The target was an exoribonuclease phosphorolytic domain-containing protein from Aphidomorpha.

Target sequence: MSEDFLKCQLGFLGNTEGSAYLSQGKSTVSVSVVGPFEPKASKCMYDRATVDVTFRRKTGSITVHDKMLEGIMQSTCEKSLVVEQYPRTAIVVTVQEMQDRGNLLSTCLNASCMALMNSGIAMHHLYAAVSCAVTENEEIILNPDESQINSSVAYFTLVFTNSETRFLLTSHTTGEFSQTTYMECMNKCYAASKEVFKFYENVIKKSYIFN

Starting minibinder sequence: RLHFVIEAPENPEELLEKMRQYAKEMDDEEAKYSARFAVILAVALFYFQHGDPIENPEDAKELEELYDKVVGV

The predicted pose of the binder on its target:
């Protein structure tokens, strides 16, 4: 993974508890985190926080694919936040597409993790998403560009954590592939996820120095 | 293209519950293809995280029988 693949600015929005502006490859996403705050009674849960994730396209109407992406982010945020520590509150995560040139799901997931870290809300673990594509020759391309994704026979995004007891959360797949190819993809994505977690650490350090 | 979102099973009981659910879907001619693929992915995710974690022989036998029912034919 090249040094220019991931770039992030934390805390760029003044009226939020946390925010992250992430460029991953040629895709860019903005995430804001608001809360914990007291929601309307209809959204209030007595024993945990309500987590609401909204995805916003740069232009045009939200699609079925965008709703699926929103759902994956919703589930990931809920599993990762210590929601039981924030009863009768809401945590609102807004994910804004700035540019989509491939790997939008993994970019949104990684940006949301960074925004949540910046917010200071308690988390069970951090999470990192990595994508890969499979060619017609069953070759595996890690962090594929938009052209490689479009020509692929299969495309995966895998979500890992830095927890030893639950280091794999979710698999999103499209297309058709062999079990052997899938296992090889998981191994490569797992190894690459460690570089994403290293990137998180580096950004946090730089943020403290220049704040 | 078909999209599959699979949450990784945390333990053998959760894996078996998912597999039993997918096995019921084999009775639905429209759901068979998706159910077969989902079983392959769920098992792969589970064993990637846990290695060889099934110690209970009854659970291991049930897993093998469900896998064969859905995938192994």
């Amino acid at each position: 993974m090249s040094e220019d693949f991931l770039k992030c600015q934390l805390g760029f929005l003044g009226n939020t508890e946390g925010s992250a502006y992430l460029s991953q490859g040629k895709s860019t996403v903005s995430v804001s985190v608001v809360g914990p705050f007291e929601p309307k009674a209809s959204k209030c849960m007595y024993d945990r926080a309500t987590v609401d994730v909204t995805f916003r396209r740069k232009t045009g109407s939200i699609t079925v694919h965008d709703k699926m992406l929103e759902g994956i982010m919703q589930s990931t945020c809920e599993k990762s936040l210590v929601v039981e520590q924030y009863p009768r509150t809401a945590i609102v995560v807004t994910v804004q597409e700035m540019q989509d040139r491939g790997n939008l799901l993994s970019t949104c997931l990684n940006a949301s993790c960074m925004a949540l870290m910046n917010s200071g809300i308690a988390m069970h673990h951090l999470y990192a998403a990595v994508s890969c594509a499979v060619t017609e020759n069953e070759e595996i391309i890690l962090n594929p560009d938009e052209s490689q994704i479009n020509s692929s026979v299969a495309y995966f995004t895998l979500v890992f954590t830095n927890s030893e007891t639950r280091f794999l959360l979710t698999s999103h797949t499209t297309g058709e592939f062999s079990q052997t190819t899938y296992m090889e993809c998981m191994n490569k994505c797992y190894a690459a996820s460690k570089e994403v977690f290293k990137f998180y650490e580096n950004v946090i350090k730089k943020s403290y120095i220049f704040n | 293209r078909l999209h599959f979102v699979i949450e990784a099973p945390e333990n053998p009981e959760e894996l078996l519950e998912k597999m039993r659910q997918y096995a019921k879907e084999m009775d639905d001619e429209e759901a068979k293809y998706s159910a077969r693929f989902a079983v392959i992915l769920a098992v792969a995710l589970f064993y990637f995280q846990h290695g060889d974690p099934i110690e209970n022989p009854e659970d291991a036998k049930e897993l093998e029988e469900l896998y064969d029912k859905v995938v192994g034919v």

All structures and binding effects described here were computed, not measured.

## Trial 1: His3Tyr and Gln49Ile

With His3Tyr and Gln49Ile, the binder was predicted to bind less tightly than its parent, the starting design. His3, on the binder's strand, had hydrogen-bonded to target His172, while Gln49, on its second helix, had bonded to the backbone of target Leu168. Isoleucine cannot make such a side-chain bond, but the variant had no reliable pose, and either substitution could have been responsible.

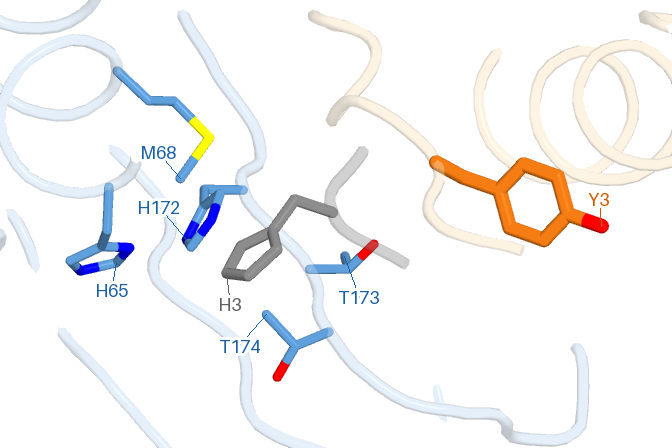
His3Tyr overlaid on the parent's pose, with the old side chain gray, the new one orange and target residues, including Met68 and His172, blue. Throughout, dashed lines are the polar contacts of just the one model drawn; only those that persist from model to model count as bonds in the text.

## Trial 2: His3Gln and Gln49Val

With His3Gln and Gln49Val, the design likely ranked below the parent as a binder. Again it could not be placed confidently. Position 3 stayed polar this time, so losing the hydrogen-bonding amide at 49 was a plausible, unproven cause of both setbacks.

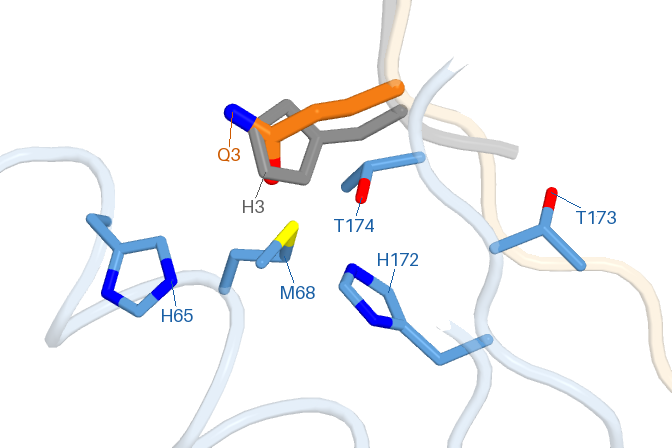
His3Gln beside target His65, Met68 and His172.

## Trial 3: Gln49Asn

In the presence of Gln49Asn, predicted binding was enhanced, and this variant became the parent. Asparagine kept the bond to the target's Leu168 backbone and the contact with Phe167, and also nestled against Leu168. Next door, binder Phe48 traded target Asn187 for Phe160. An amide shorter by one methylene probably fitted this target loop more snugly.

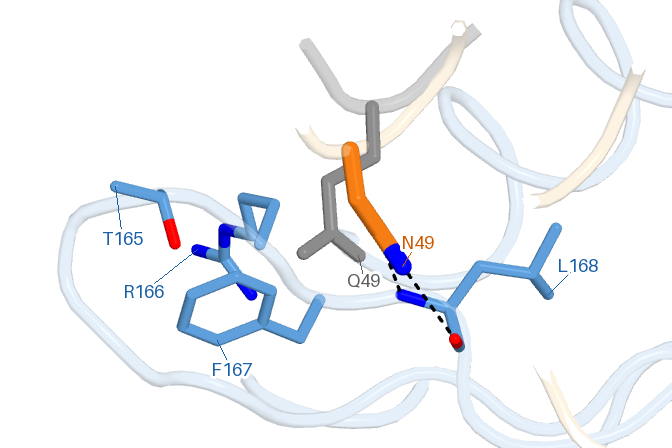
Gln49Asn beside target Arg166, Phe167 and Leu168.

## Trial 4: Phe4Tyr

The short version for Phe4Tyr: likely no change in predicted binding, so the parent stayed. Both residues paired with target Thr173 backbone to backbone, an interaction that had no need of the added hydroxyl.

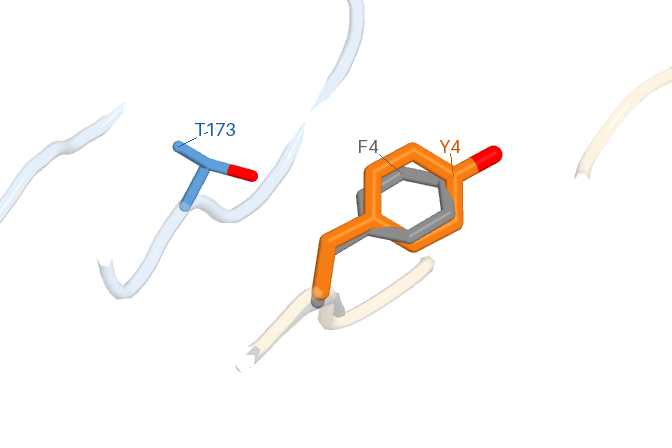
Phe4Tyr beside target Thr173.

## Trial 5: Leu45Lys

Modeling suggested that, with Leu45Lys, the binder lost much of its affinity. Leu45, on the second helix, had rested against target Leu168 and Ser171. The variant yielded no dependable pose, but the cost of burying a charge against this largely nonpolar surface would explain the loss.

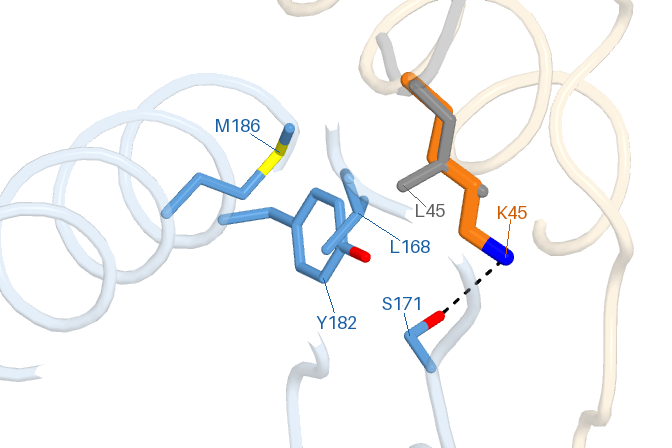
Leu45Lys near target Leu168, Ser171, Tyr182 and Met186.

## Trial 6: Phe48Leu

With Phe48Leu, the binder was predicted to bind about as tightly as the parent, which was retained. The ring had reached from the second helix to target Phe160, Leu168, Met186 and Tyr190, whereas leucine found no lasting partner. The binder shifted, losing contacts with target His172, Gly175 and Phe177. Perhaps in compensation, its Val39 met target Tyr182, and its Ala42 met target Met183 and Met186.

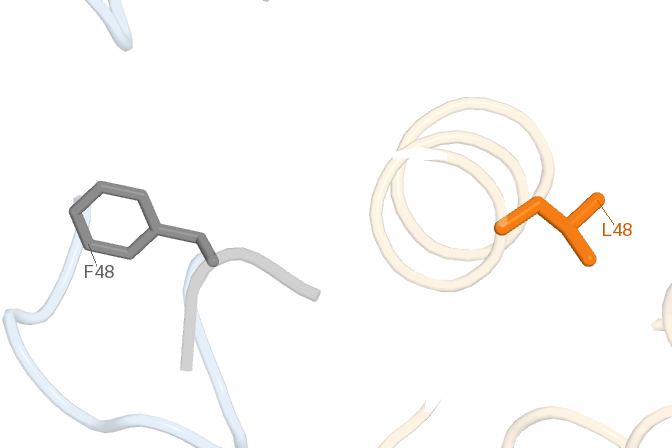
Phe48Leu, with the parent overlaid on the new pose and no target residue near enough to draw.

## Trial 7: Leu45Met

With Leu45Met, the design ranked far above the parent in predicted binding and replaced it. Methionine kept the contacts with target Leu168 and Ser171 and added Thr170, while binder Leu2 picked up target Glu176. Flexible like lysine but uncharged, methionine probably followed the target's strand more closely than branched leucine could.

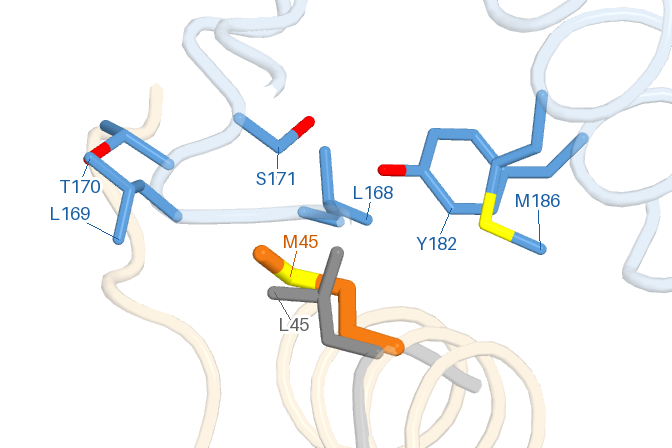
Leu45Met beside target Leu168, Thr170 and Ser171.

## Trial 8: Glu7Leu and Met45Arg

In the presence of Glu7Leu and Met45Arg, computed binding was greatly diminished, and no trustworthy pose emerged. On the binder's strand, Glu7 had made a salt bridge to target Lys79 and a hydrogen bond to Ser75, neither possible for leucine. Arginine at 45 echoed the earlier lysine, making it the stronger suspect, though its effect was not isolated.

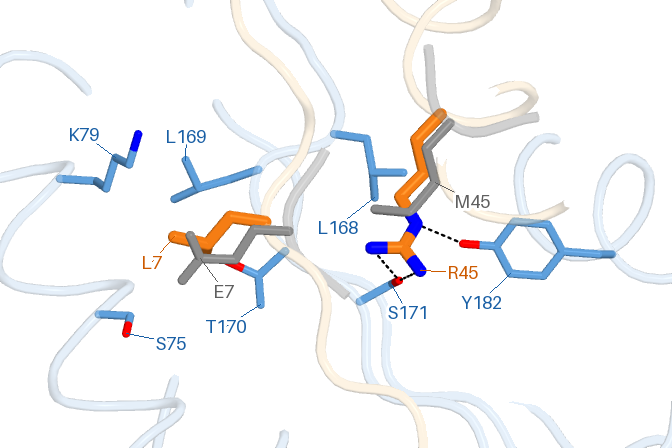
Glu7Leu and Met45Arg with target Ser75, Lys79, Leu168 and Ser171.

## Trial 9: Leu63Ala and Tyr67Lys

For Leu63Ala and Tyr67Lys, the prediction in brief was worse binding. Both sat on the binder's third helix. Lysine lost the hydrogen bond from Tyr67 to target Gln179, and binder Leu2 lost target Glu176. Position 63 made no persistent target contact in either form, so any effect there was presumably indirect, perhaps through the binder's own packing.

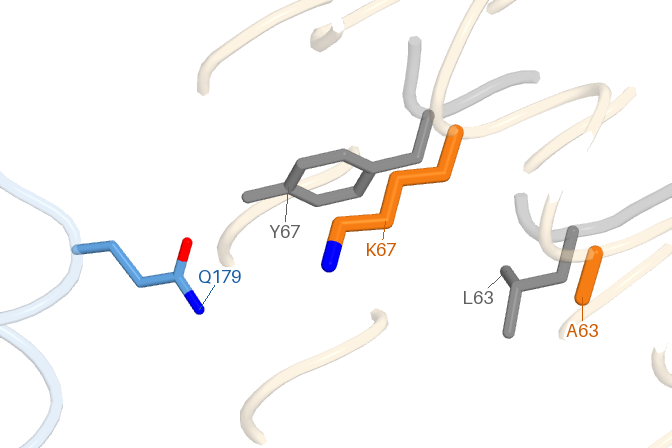
Leu63Ala and Tyr67Lys with target Gln179.

## Trial 10: Glu7Ile and Asn49Asp

Modeling suggested that, with Glu7Ile and Asn49Asp, the binder lost affinity. Ile7 lay against target Ser75 and Thr170 in place of glutamate's polar bonds. Asp49 still bonded to the backbone of target Phe167 and Leu168 but no longer packed against Leu168. Elsewhere, binder Ala8 gained a bond to target Arg166, while packing around target Glu176 was lost. A charge at 49 may have suited the loop less than a neutral amide.

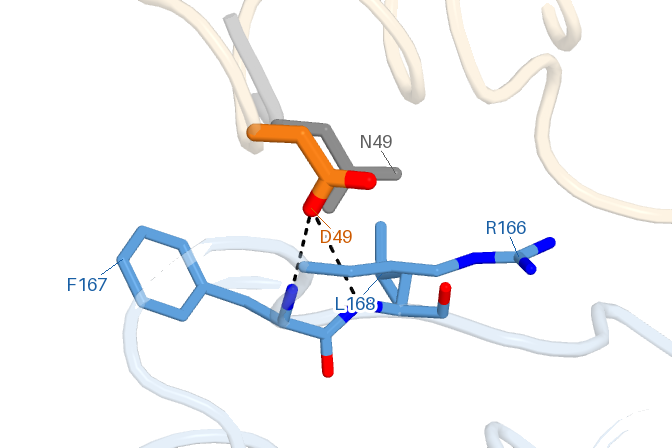
Asn49Asp beside target Arg166, Phe167 and Leu168.

## Trial 11: Arg1Gly and Met45Arg

With Arg1Gly and Met45Arg, the binder was predicted to bind far less tightly and could not be placed reliably. Glycine removed the side chain of the N-terminal residue, which had bonded to target Ser152 and touched Gly175. That may have contributed, but once more a positive charge at binder position 45 accompanied a large loss.

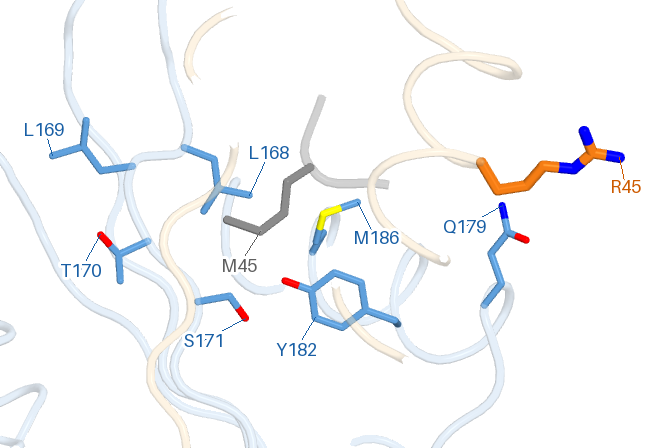
Met45Arg overlaid on the parent's pose, near target Leu168, Thr170, Ser171 and Tyr182.

## Trial 12: Val5Thr and Ile6Asp

With Val5Thr and Ile6Asp, the design likely ranked far below the parent. In mid-strand, Val5 had sat against target Met68, Ile72 and His172; threonine kept Ile72 and hydrogen-bonded to His172 but lost Met68. Asp6 preserved the backbone pairing with target Ser171. Binder His3 lost its bond to target His172, and binder Leu41 its contact with target Thr173. Added polarity plausibly weakened the strand's packing, and aspartate is also a poor strand former.

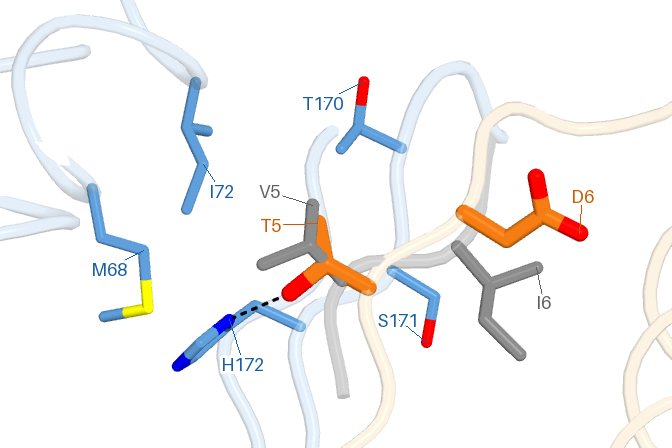
Val5Thr and Ile6Asp beside target Met68, Ile72, Ser171 and His172.

## Trial 13: His3Phe and Phe48Gln

In the presence of His3Phe and Phe48Gln, predicted binding was sharply diminished. Phenylalanine at 3 could not replace histidine's hydrogen bond to target His172, and glutamine offered a polar group to the hydrophobic patch around target Phe160, Met186 and Tyr190. Either could have hurt, and there was no credible pose to inspect.

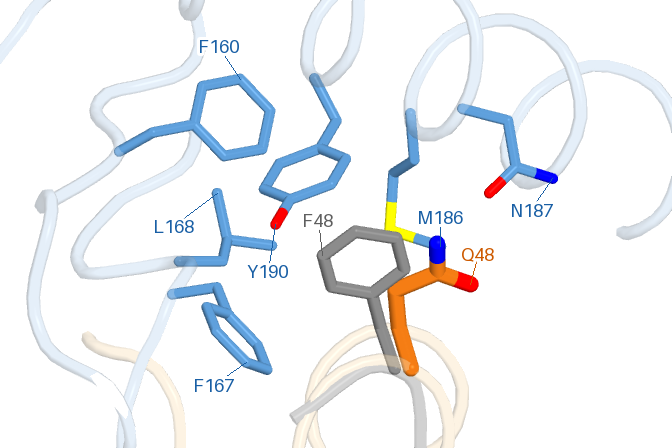
Phe48Gln overlaid on the parent's pose, near target Phe160, Phe167, Met186 and Tyr190.

## Trial 14: His3Glu and Leu41Ile

The short version for His3Glu and Leu41Ile: better predicted binding, and both were carried forward. Glu3 kept the hydrogen bond to target His172 and added one to His65, as befits a carboxylate accepting from histidines. On the second helix, Ile41 touched target Thr173, Phe177 and Tyr182 just as leucine had. The new bond was an attractive explanation, but a better fit at 41 could not be excluded.

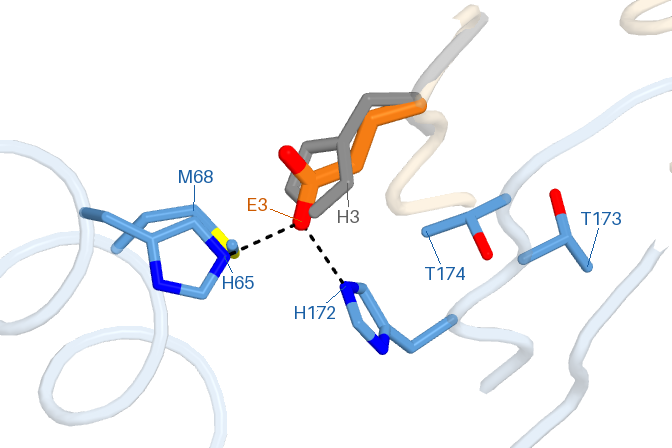
His3Glu beside target His65, Met68, His172 and Thr174.

## Trial 15: Phe4Leu and Tyr33His

Modeling suggested that, with Phe4Leu and Tyr33His, the binder gained affinity, making this the next parent. Leu4 kept the backbone pairing with target Thr173. His33, on the second helix, kept tyrosine's hydrogen bond to target Glu176 but not its packing there. No contact was gained, so the interface did not explain the improvement.

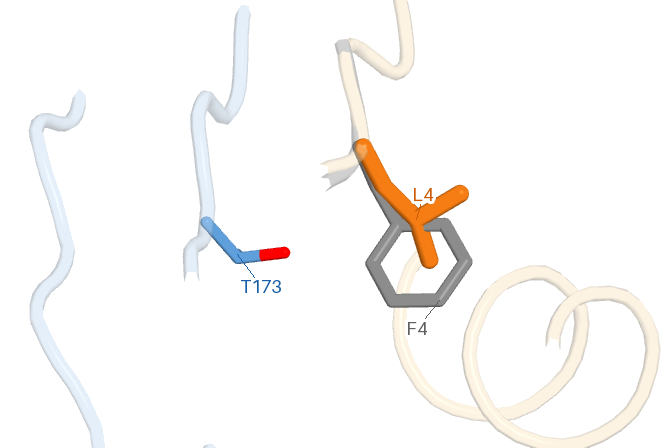
Phe4Leu beside target Thr173.

## Trial 16: Glu7Met

With Glu7Met, the binder was predicted to bind about as tightly, and the parent was kept. Methionine exchanged the salt bridge to target Lys79 for contact with Thr170. The bridge thus seemed replaceable, hinting that the earlier losses with leucine or isoleucine here owed more to the accompanying substitutions.

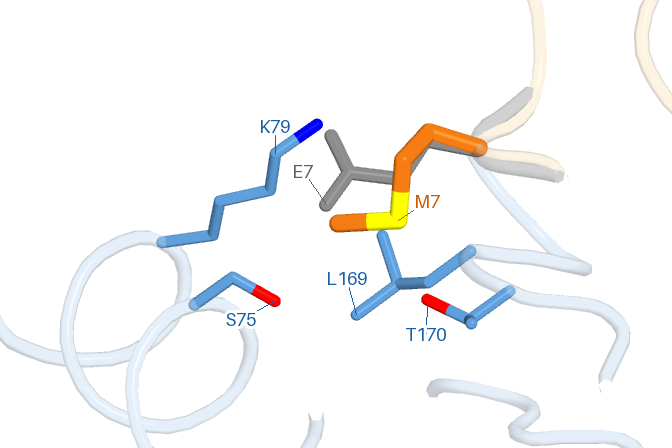
Glu7Met near target Ser75, Lys79 and Thr170.

## What the predictions favored

The best design carried His3Glu, Phe4Leu, Tyr33His, Leu41Ile, Leu45Met and Gln49Asn. It ranked far above the start in predicted binding, with a confidently modeled interface.

Final sequence: RLELVIEAPENPEELLEKMRQYAKEMDDEEAKHSARFAVIIAVAMFYFNHGDPIENPEDAKELEELYDKVVGV

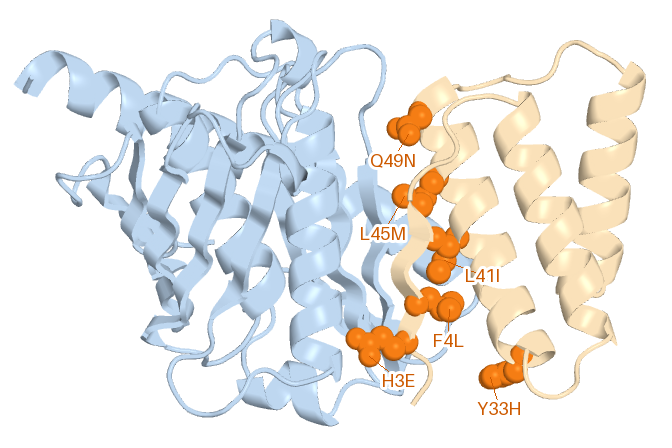
The final complex, with the target pale blue, the binder pale orange and side chains that differ from the start as orange spheres.

The predictions favored a binder strand paired through its backbone with target Leu169, Ser171, Thr173 and Gly175. Along it, the best design offered glutamate at 3 to target His65 and His172, and valine at 5 to target Met68 and Ile72. Binder positions 4 and 7 tolerated some variety.

On the second helix, the clearest preferences were flexible, nonpolar methionine at 45 and a short neutral amide at 49, both near target Leu168. Binder Phe37, Ile41 and Phe48 covered the target's aromatic surface, although leucine at 48 was tolerated in a shifted pose. Binder His33 and Tyr67 supplied hydrogen bonds to target Glu176 and Gln179, respectively.

The predictions most clearly disfavored a positive charge at binder position 45. On the weaker evidence of paired substitutions, they also argued against polar residues at 5, 6 and 48, phenylalanine or tyrosine at 3, branched hydrophobic residues or aspartate at 49, and giving up Leu63 and Tyr67 together.